Substitutions in a nanobody designed against NusB

The target was the transcription antitermination protein NusB from Rhodobacterales.

Target sequence: MIKKNIHAEKNVSKAVSRLYTVQALFQMESDNITLEQVLSEFTNYRDKENHKLNNFVKADLALFRQILRKTIEKQSSIDQSIEGLLKEGWPIERIDPILRSIFRAACSELLLGTPPKVVINEYLDIAKAFFPAGKQCQLANGVLDALAKNIMVKENS

Starting nanobody, numbered sequentially along the chain: DVQLVESGGGSVQAGGSLRLSCAASGRTSSIDQMAWFRQAPGKEREFVVAIHLALKVASYADSVKGRFTISVDNAKDTVYLQMNSLKPEDTAVYYCAAKVRLRSPFDTEDYWGLGTQVTVSS

Co-folded model of the target and the binder:
Amino acid sequence: MIKKNIHAEKNVSKAVSRLYTVQALFQMESDNITLEQVLSEFTNYRDKENHKLNNFVKADLALFRQILRKTIEKQSSIDQSIEGLLKEGWPIERIDPILRSIFRAACSELLLGTPPKVVINEYLDIAKAFFPAGKQCQLANGVLDALAKNIMVKENS
Amino acid sequence: DVQLVESGGGSVQAGGSLRLSCAASGRTSSIDQMAWFRQAPGKEREFVVAIHLALKVASYADSVKGRFTISVDNAKDTVYLQMNSLKPEDTAVYYCAAKVRLRSPFDTEDYWGLGTQVTVSS
């Protein structure tokens, strides 16, 4: 019980940080906000929450920053990888912008070395949160699975 | 403009159980997280449990792990706190709280209910 709860809490903070990373990537694209602005907003939020006596579920700050920075650092190659997996050569610009952000964050986390099964499951949960009844989750499952397989091939070569 | 109404408080003997409810109304689609806090007489308010509604993941204070369980009914915008194996130290006013996301994931406001009394006698 206690060991399971400790593991569950680590997973919770990482799950929240992944969701906030997806949301931050979406905001950066939709509002043309820079990486520095997003990181400043996150730092301000963290500082406000640290001064309150009452805390909610906390995000893993290190994971959030790692995924966000990796996505910006490798944006072109990440987008090419995603676009190569879209059906019939659809441009990445034509998919739902939330799905685009999910795929970008997931690809970045794969490059950071997170186990592929974890990435697939965690980012599918995020897709389900945004599209609970939509066909977008079927697309997300296929793309995430293919991204994970492609990263495994690169690691072995 | 989110309103939170707690219910289900009361008195119980040590070892007993209670189930608290918190019904949310207003702009409930903007709620990011919901939580339970408690405040015992002469003490500062303390965290009990929070749940991230979109991900349905929860984090518990160490003092309640294994005894308390949070759950959500999305159709009714209601969260529940099942409290088992209650101890006299669980005696407190229990407050429901919501963290509402405004424009970005880091632009939030907190809303509080009025609280419900839980008394655990030895």

All structures here were computed, not measured, so every effect on binding is a prediction.

1. The first candidate had glycine in place of Ser104, a CDR3 residue that grazed the target's Gln27 and Glu41. Predicted binding stayed about where it was, and the starting design remained the parent. Glycine still brushed Gln27, and the serine side chain appeared to have contributed little.

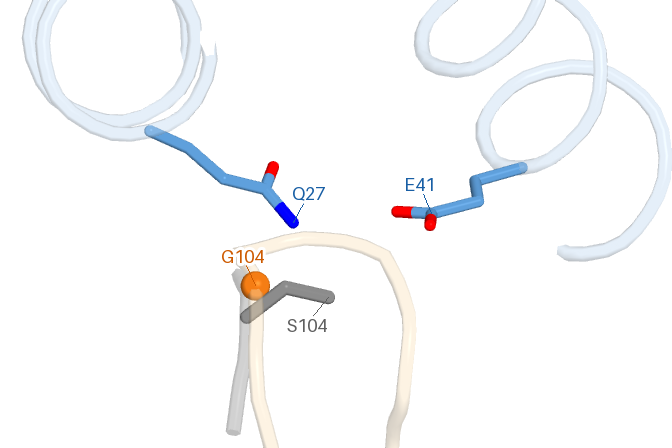
Glycine in place of Ser104 near the target's Gln27 and Glu41, with the old side chain gray, the new residue orange and target residues blue. Only one of the repeated predictions is pictured each time, with dashes for its possible hydrogen bonds; the description keeps to bonds found in a majority of the models.

2. Tryptophan was put in place of Phe106, which lay in CDR3 against the target's Tyr20, Glu41, Phe42, Tyr45 and Phe64. The predicted outcome, relative to the parent, was a large loss. No reliable pose emerged, possibly because this mostly aromatic pocket could not accommodate the larger double ring.

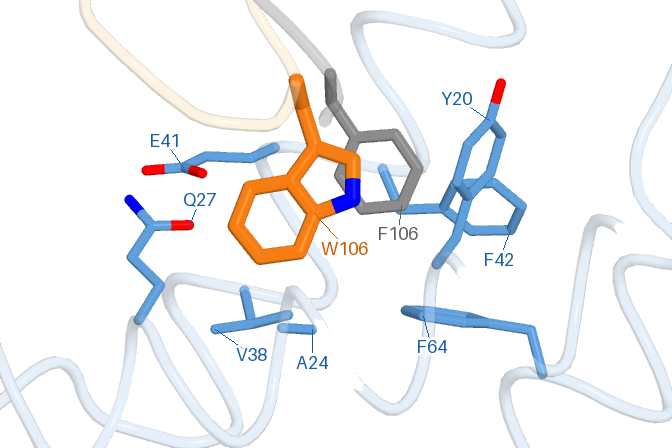
Tryptophan in place of Phe106, overlaid on the parent's pose with the target's Tyr20, Glu41, Phe42 and Phe64.

3. Threonine went in place of Gln33 in CDR1. The glutamine had hydrogen-bonded to the target's Tyr20 and Val57 backbone while resting against its Phe56 and Val57. By the model's reckoning, this candidate was a weaker binder than the parent. The pose changed and threonine held no lasting contact, probably being too short to bridge those partners.

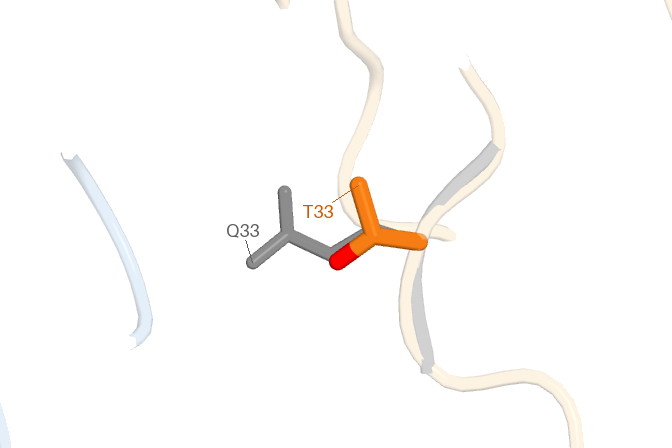
Threonine in place of Gln33, with the parent overlaid on the new pose and no target residue close enough to draw.

4. This candidate combined isoleucine in place of Leu55 (CDR2) with threonine in place of Lys99 and tyrosine in place of Arg103 (CDR3). Leu55 had touched the target's Ala15, Val16 and Leu19; Lys99 had paired with Glu49, near Lys52 and against Phe56; Arg103 had no stable partner. Benchmarked against the parent, it ranked lower for predicted binding. Isoleucine added Ile126, threonine retained Phe56, and tyrosine grazed Gln27. The lost salt bridge may have mattered, but no substitution was isolated.

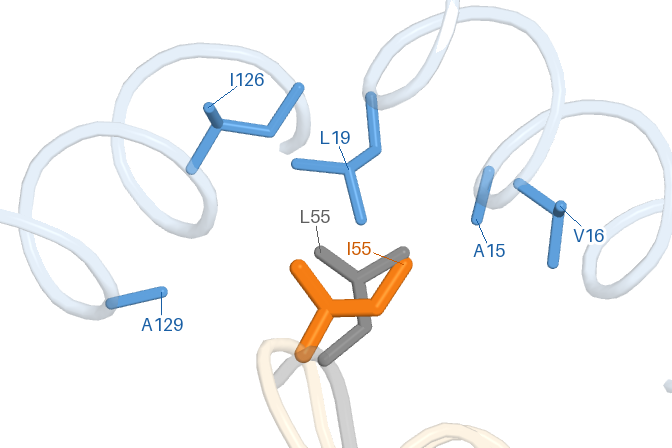
Isoleucine in place of Leu55 beside the target's Ala15, Val16, Leu19 and Ile126.

5. In CDR3, arginine went in place of Ala98, glutamine in place of Arg101 and tyrosine in place of Thr108. The old residues had only skimmed the target, at Phe56, at Gln23, and at Tyr45 and Glu49, respectively. Predicted affinity fell sharply, and the model found no dependable pose. Such faint original contacts did not explain the loss, though the two enlarged side chains might have disturbed the loop.

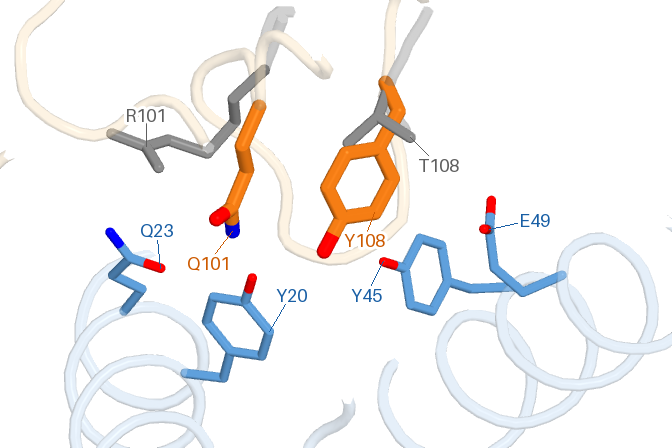
Tyrosine in place of Thr108 and glutamine in place of Arg101, overlaid on the parent's pose with the target's Tyr20, Gln23, Tyr45 and Glu49.

6. Glycine in place of Ser104 returned, alongside leucine in place of the pocket residue Phe106 and asparagine in place of Asp110. That CDR3 aspartate had paired with the target's Lys52 but lay near the like-charged Glu49. Predicted binding improved, and this candidate became the parent. Leucine kept the pocket contacts except Tyr20, asparagine hydrogen-bonded to the target's Asn54, and the binder's framework Glu44 took over Lys52, although its Lys99 lost Glu49. Since glycine alone had been neutral, the gain probably involved a better pocket fit, relief of charge repulsion, or both.

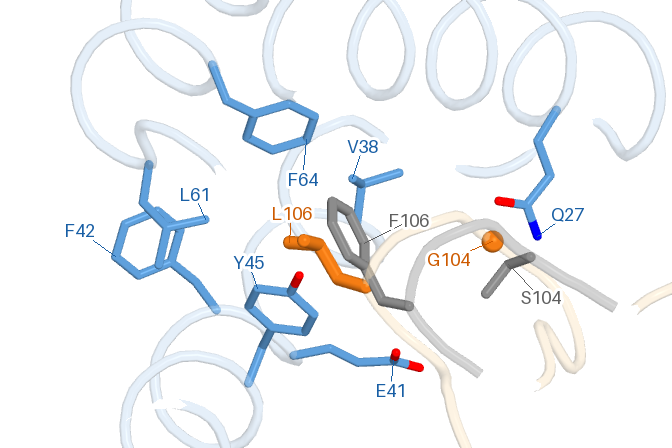
Leucine in place of Phe106 and glycine in place of Ser104 near the target's Gln27, Glu41, Phe42, Tyr45 and Phe64.

7. Valine went in place of Ala97, glutamate in place of Leu106 and tryptophan in place of Asp107, all in CDR3. Ala97 had brushed the target's Phe56, Leu106 had occupied the pocket, and Asp107 had made a backbone hydrogen bond to Glu41 despite their like charges. The predicted result was a heavy loss against the parent. Valine pressed on Phe56, but tryptophan merely grazed Tyr45 and glutamate held no contact. A negative charge plausibly suited the oily pocket and its Glu41 poorly, although the other substitutions could have contributed.

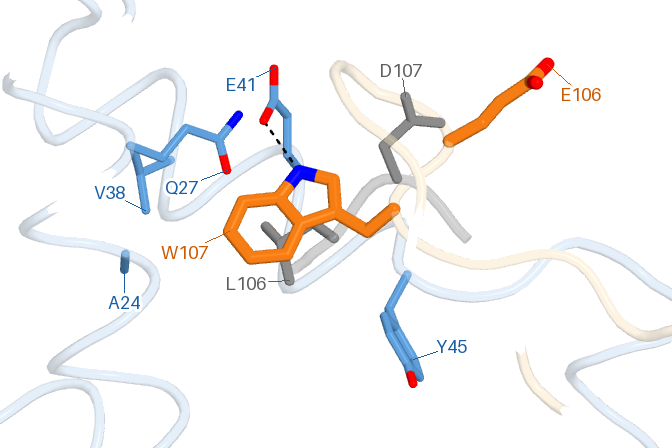
Glutamate in place of Leu106 and tryptophan in place of Asp107 near the target's Val38, Glu41 and Tyr45, with the parent overlaid on the new pose.

8. Leucine was put in place of Ala54, a CDR2 residue that scarcely reached the target's Leu19 and Ala129. The model rated this candidate a stronger binder, and it became the parent. Leucine settled against Leu19, Ala129 and Phe130, apparently covering a hydrophobic patch that alanine had been too small to fill. Elsewhere, the binder's Phe37 gained contact with the target's Phe56, and its His52 with Tyr20.

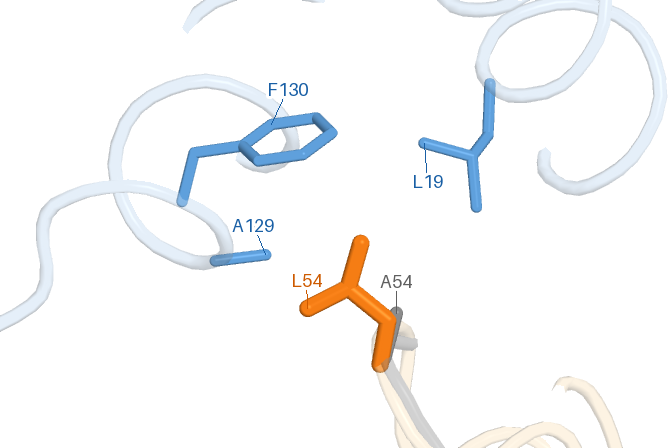
Leucine in place of Ala54 beside the target's Leu19, Ala129 and Phe130.

9. Proline went in place of Leu106, which lay against the target's Glu41, Phe42, Tyr45 and Phe64. Compared with the parent, the candidate ranked lower for predicted binding. Proline touched only Tyr20 and Tyr45, and the binder's neighboring Pro105 lost the target's Ala24. The short, rigid ring probably could not reach the pocket's phenylalanines.

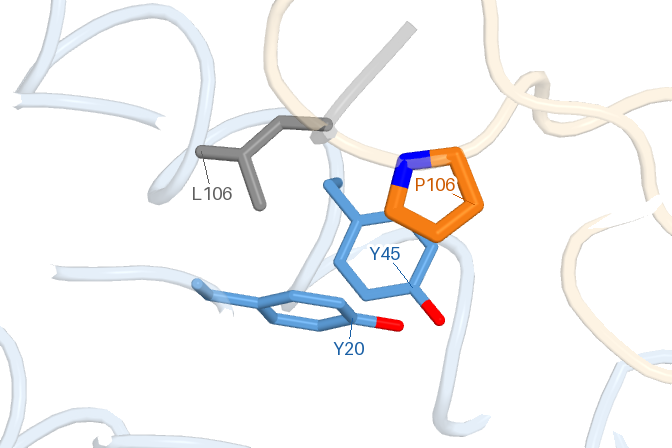
Proline in place of Leu106 near the target's Tyr20 and Tyr45, with the parent overlaid on the new pose.

10. This candidate carried serine in place of Arg101, asparagine in place of Leu106 and tyrosine in place of Asn110. The old residues had respectively grazed the target's Gln23, filled the pocket and hydrogen-bonded to its Asn54. Expected affinity dropped steeply. Serine had no steady partner, while tyrosine lay against Glu49 and Phe56. Asparagine touched Tyr45 and bonded to the Phe42 backbone but missed Phe64, and the binder's Gln33 lost its bond to Tyr20. The new contacts seemingly could not offset these losses, whichever substitution was responsible.

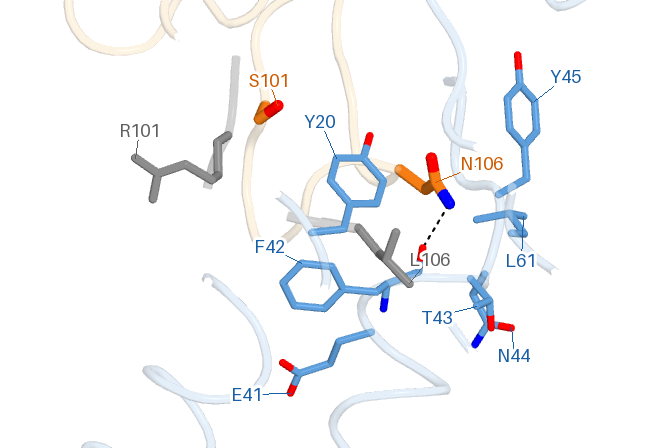
Asparagine in place of Leu106 and serine in place of Arg101 near the target's Tyr20, Glu41, Phe42 and Tyr45.

11. Tyrosine went in place of Gln33, isoleucine in place of Pro105 and threonine in place of Asn110. Gln33 had bridged the target's Tyr20 and Val57, Pro105 had rested on Tyr20, Gln23 and Ala24, and Asn110 had bonded to Asn54. Predicted binding became much worse, with no trustworthy pose. Removing Gln33 had already been costly alone, and losing proline may also have loosened CDR3, but the effects could not be separated.

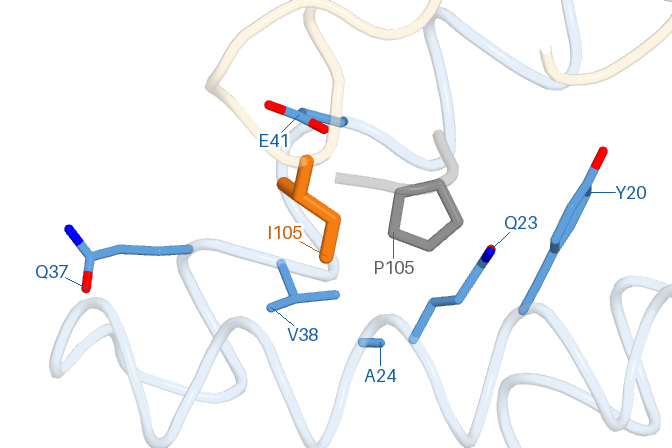
Isoleucine in place of Pro105, overlaid on the parent's pose with the target's Tyr20, Gln23 and Ala24.

12. Leucine was put in place of Asp32 (CDR1), asparagine in place of Leu55 and phenylalanine in place of Lys99. Asp32 had hydrogen-bonded to the target's Tyr20, Leu55 had covered Ala15, Val16 and Leu19, and Lys99 had leaned on Phe56. The computed outcome was a large loss relative to the parent, and no pose was convincing. Removing a hydrogen-bonding group while placing a polar amide on a hydrophobic surface offered a possible explanation.

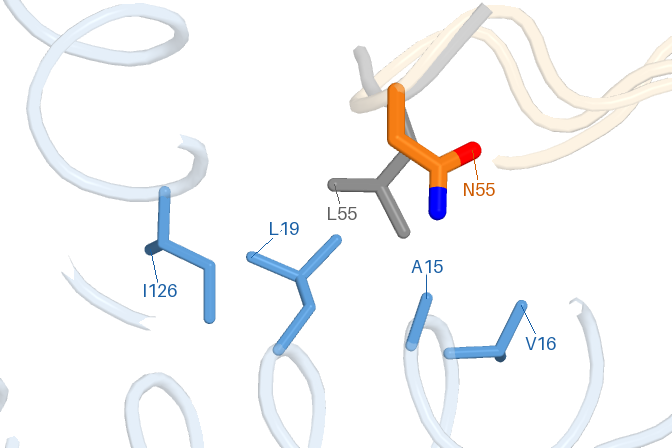
Asparagine in place of Leu55, overlaid on the parent's pose with the target's Ala15, Val16, Leu19 and Ile126.

13. Valine in place of His52 and threonine in place of Ala58, both in CDR2, accompanied histidine in place of Arg101. His52 had contacted the target's Val16 and Tyr20, Ala58 had skimmed its Val12 and Val57, and Arg101 its Gln23. By the model's estimate, this candidate bound more strongly, and it became the parent. Valine met the target's Val57, His101 lay against Tyr20, and threonine remained peripheral. The binder's Leu55 exchanged Val16 for Ile126, and its Thr108 settled on Tyr45. This redistributed packing may have helped, though no single substitution could be credited.

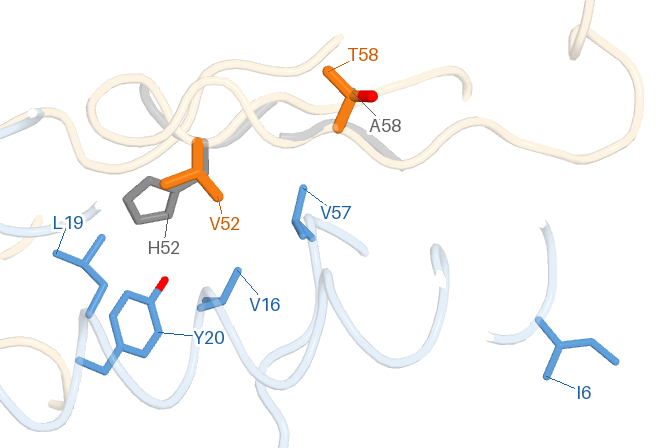
Valine in place of His52 and threonine in place of Ala58 near the target's Val16, Leu19, Tyr20 and Val57.

14. Phenylalanine went in place of Leu55, which now touched the target's Ala15, Leu19 and Ile126. Set against the parent, the candidate ranked far lower for predicted binding. The ring kept those contacts and added Ala129, but the binder's framework Lys65 lost its salt bridge to the target's Glu9. Local contacts did not explain the loss; the bulkier ring perhaps displaced the binder.

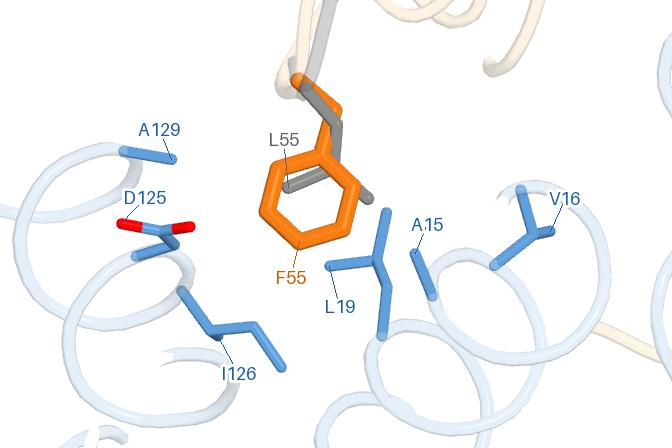
Phenylalanine in place of Leu55 beside the target's Ala15, Leu19, Ile126 and Ala129.

15. In CDR2, valine went in place of Ile51, glutamate in place of Val52 and lysine in place of Leu55. Ile51 had grazed the target's Val57, Val52 had rested on it, and Leu55 had covered Ala15, Leu19 and Ile126. Predicted affinity declined sharply. Val51 held no contact, glutamate lay against Val16 and Leu19, and lysine against Leu19 and Ile126. Placing two charges on hydrophobic surface was probably costly, and the binder also lost its links from Lys65 to Glu9 and from His101 to Tyr20.

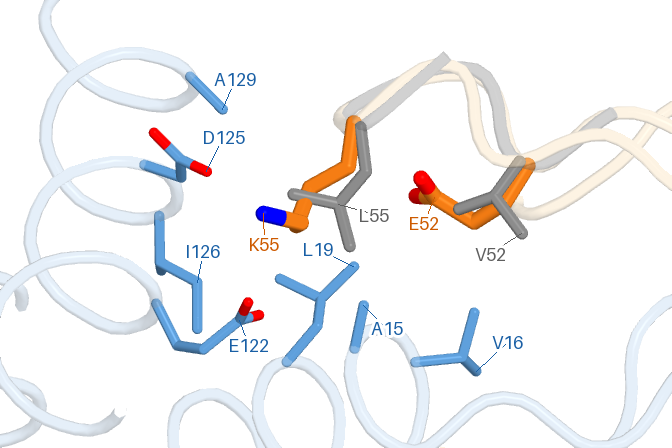
Lysine in place of Leu55 and glutamate in place of Val52 near the target's Ala15, Val16, Leu19 and Ile126.

16. This candidate had aspartate in place of Val52, phenylalanine in place of Ser59 (CDR2) and leucine in place of Ala98. Val52 and Ser59 had both touched the target's Val57, and Ala98 had brushed Phe56. Modeled binding was far worse than the parent's. Aspartate scarcely reached Val16 and Leu19, leucine still only brushed Phe56, and phenylalanine lay against Glu9 and Val57. The binder's Lys99 regained Glu49, but its Lys65 lost Glu9 and its Gln33 lost the bond to Tyr20. An acid at position 52 again seemed poorly matched, although the new ring may also have displaced Lys65.

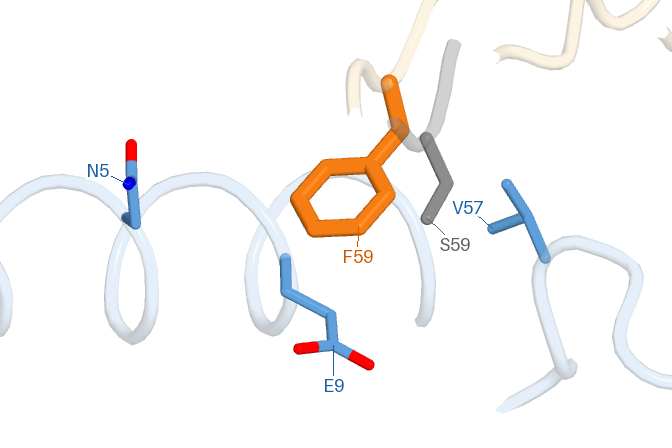
Phenylalanine in place of Ser59 near the target's Asn5, Glu9 and Val57.

The best design was candidate 13, which accumulated Val52, Leu54, Thr58, His101, Gly104, Leu106 and Asn110. Its interface was modeled with confidence, and its predicted binding far exceeded that of the starting nanobody.

Final sequence: DVQLVESGGGSVQAGGSLRLSCAASGRTSSIDQMAWFRQAPGKEREFVVAIVLLLKVTSYADSVKGRFTISVDNAKDTVYLQMNSLKPEDTAVYYCAAKVHLRGPLDTENYWGLGTQVTVSS

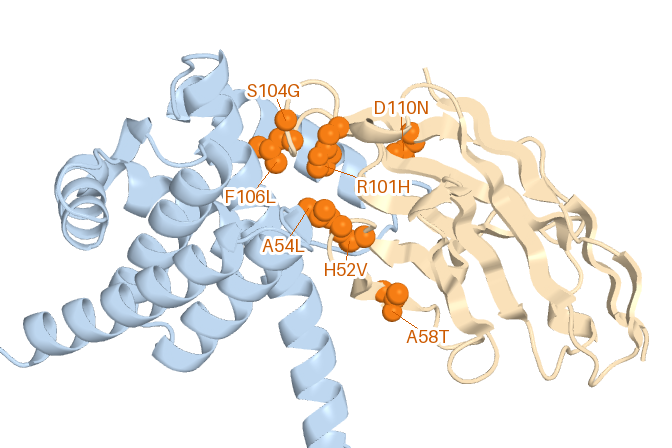
The whole final complex, with the target pale blue, the binder pale orange and side chains differing from the start as orange spheres.

The predictions favored medium-sized hydrophobic side chains on the target's helices: leucine at binder position 106 for the pocket of Val38, Glu41, Phe42, Tyr45 and Phe64, leucine at 54 for Leu19, Ala129 and Phe130, and leucine at 55 for Ala15, Leu19 and Ile126. The target's Tyr20 was held by hydrogen bonds from Asp32 and the long amide of Gln33, with His101 and Pro105 alongside. Its loop around Phe56 rested on the binder's Gln33, Ala35, Phe37, Ala50 and Val52 and accepted a hydrogen bond from the neutral Asn110. Salt bridges joined the binder's Glu44, Lys65 and Arg103 to the target's Lys52, Glu9 and Glu41, respectively.

Single substitutions argued against tryptophan or proline at binder position 106, phenylalanine at 55 and threonine at 33. Less certainly, because they were tried only in combination, the predictions also disfavored acids at 52 and polar or charged side chains at 55 and 106.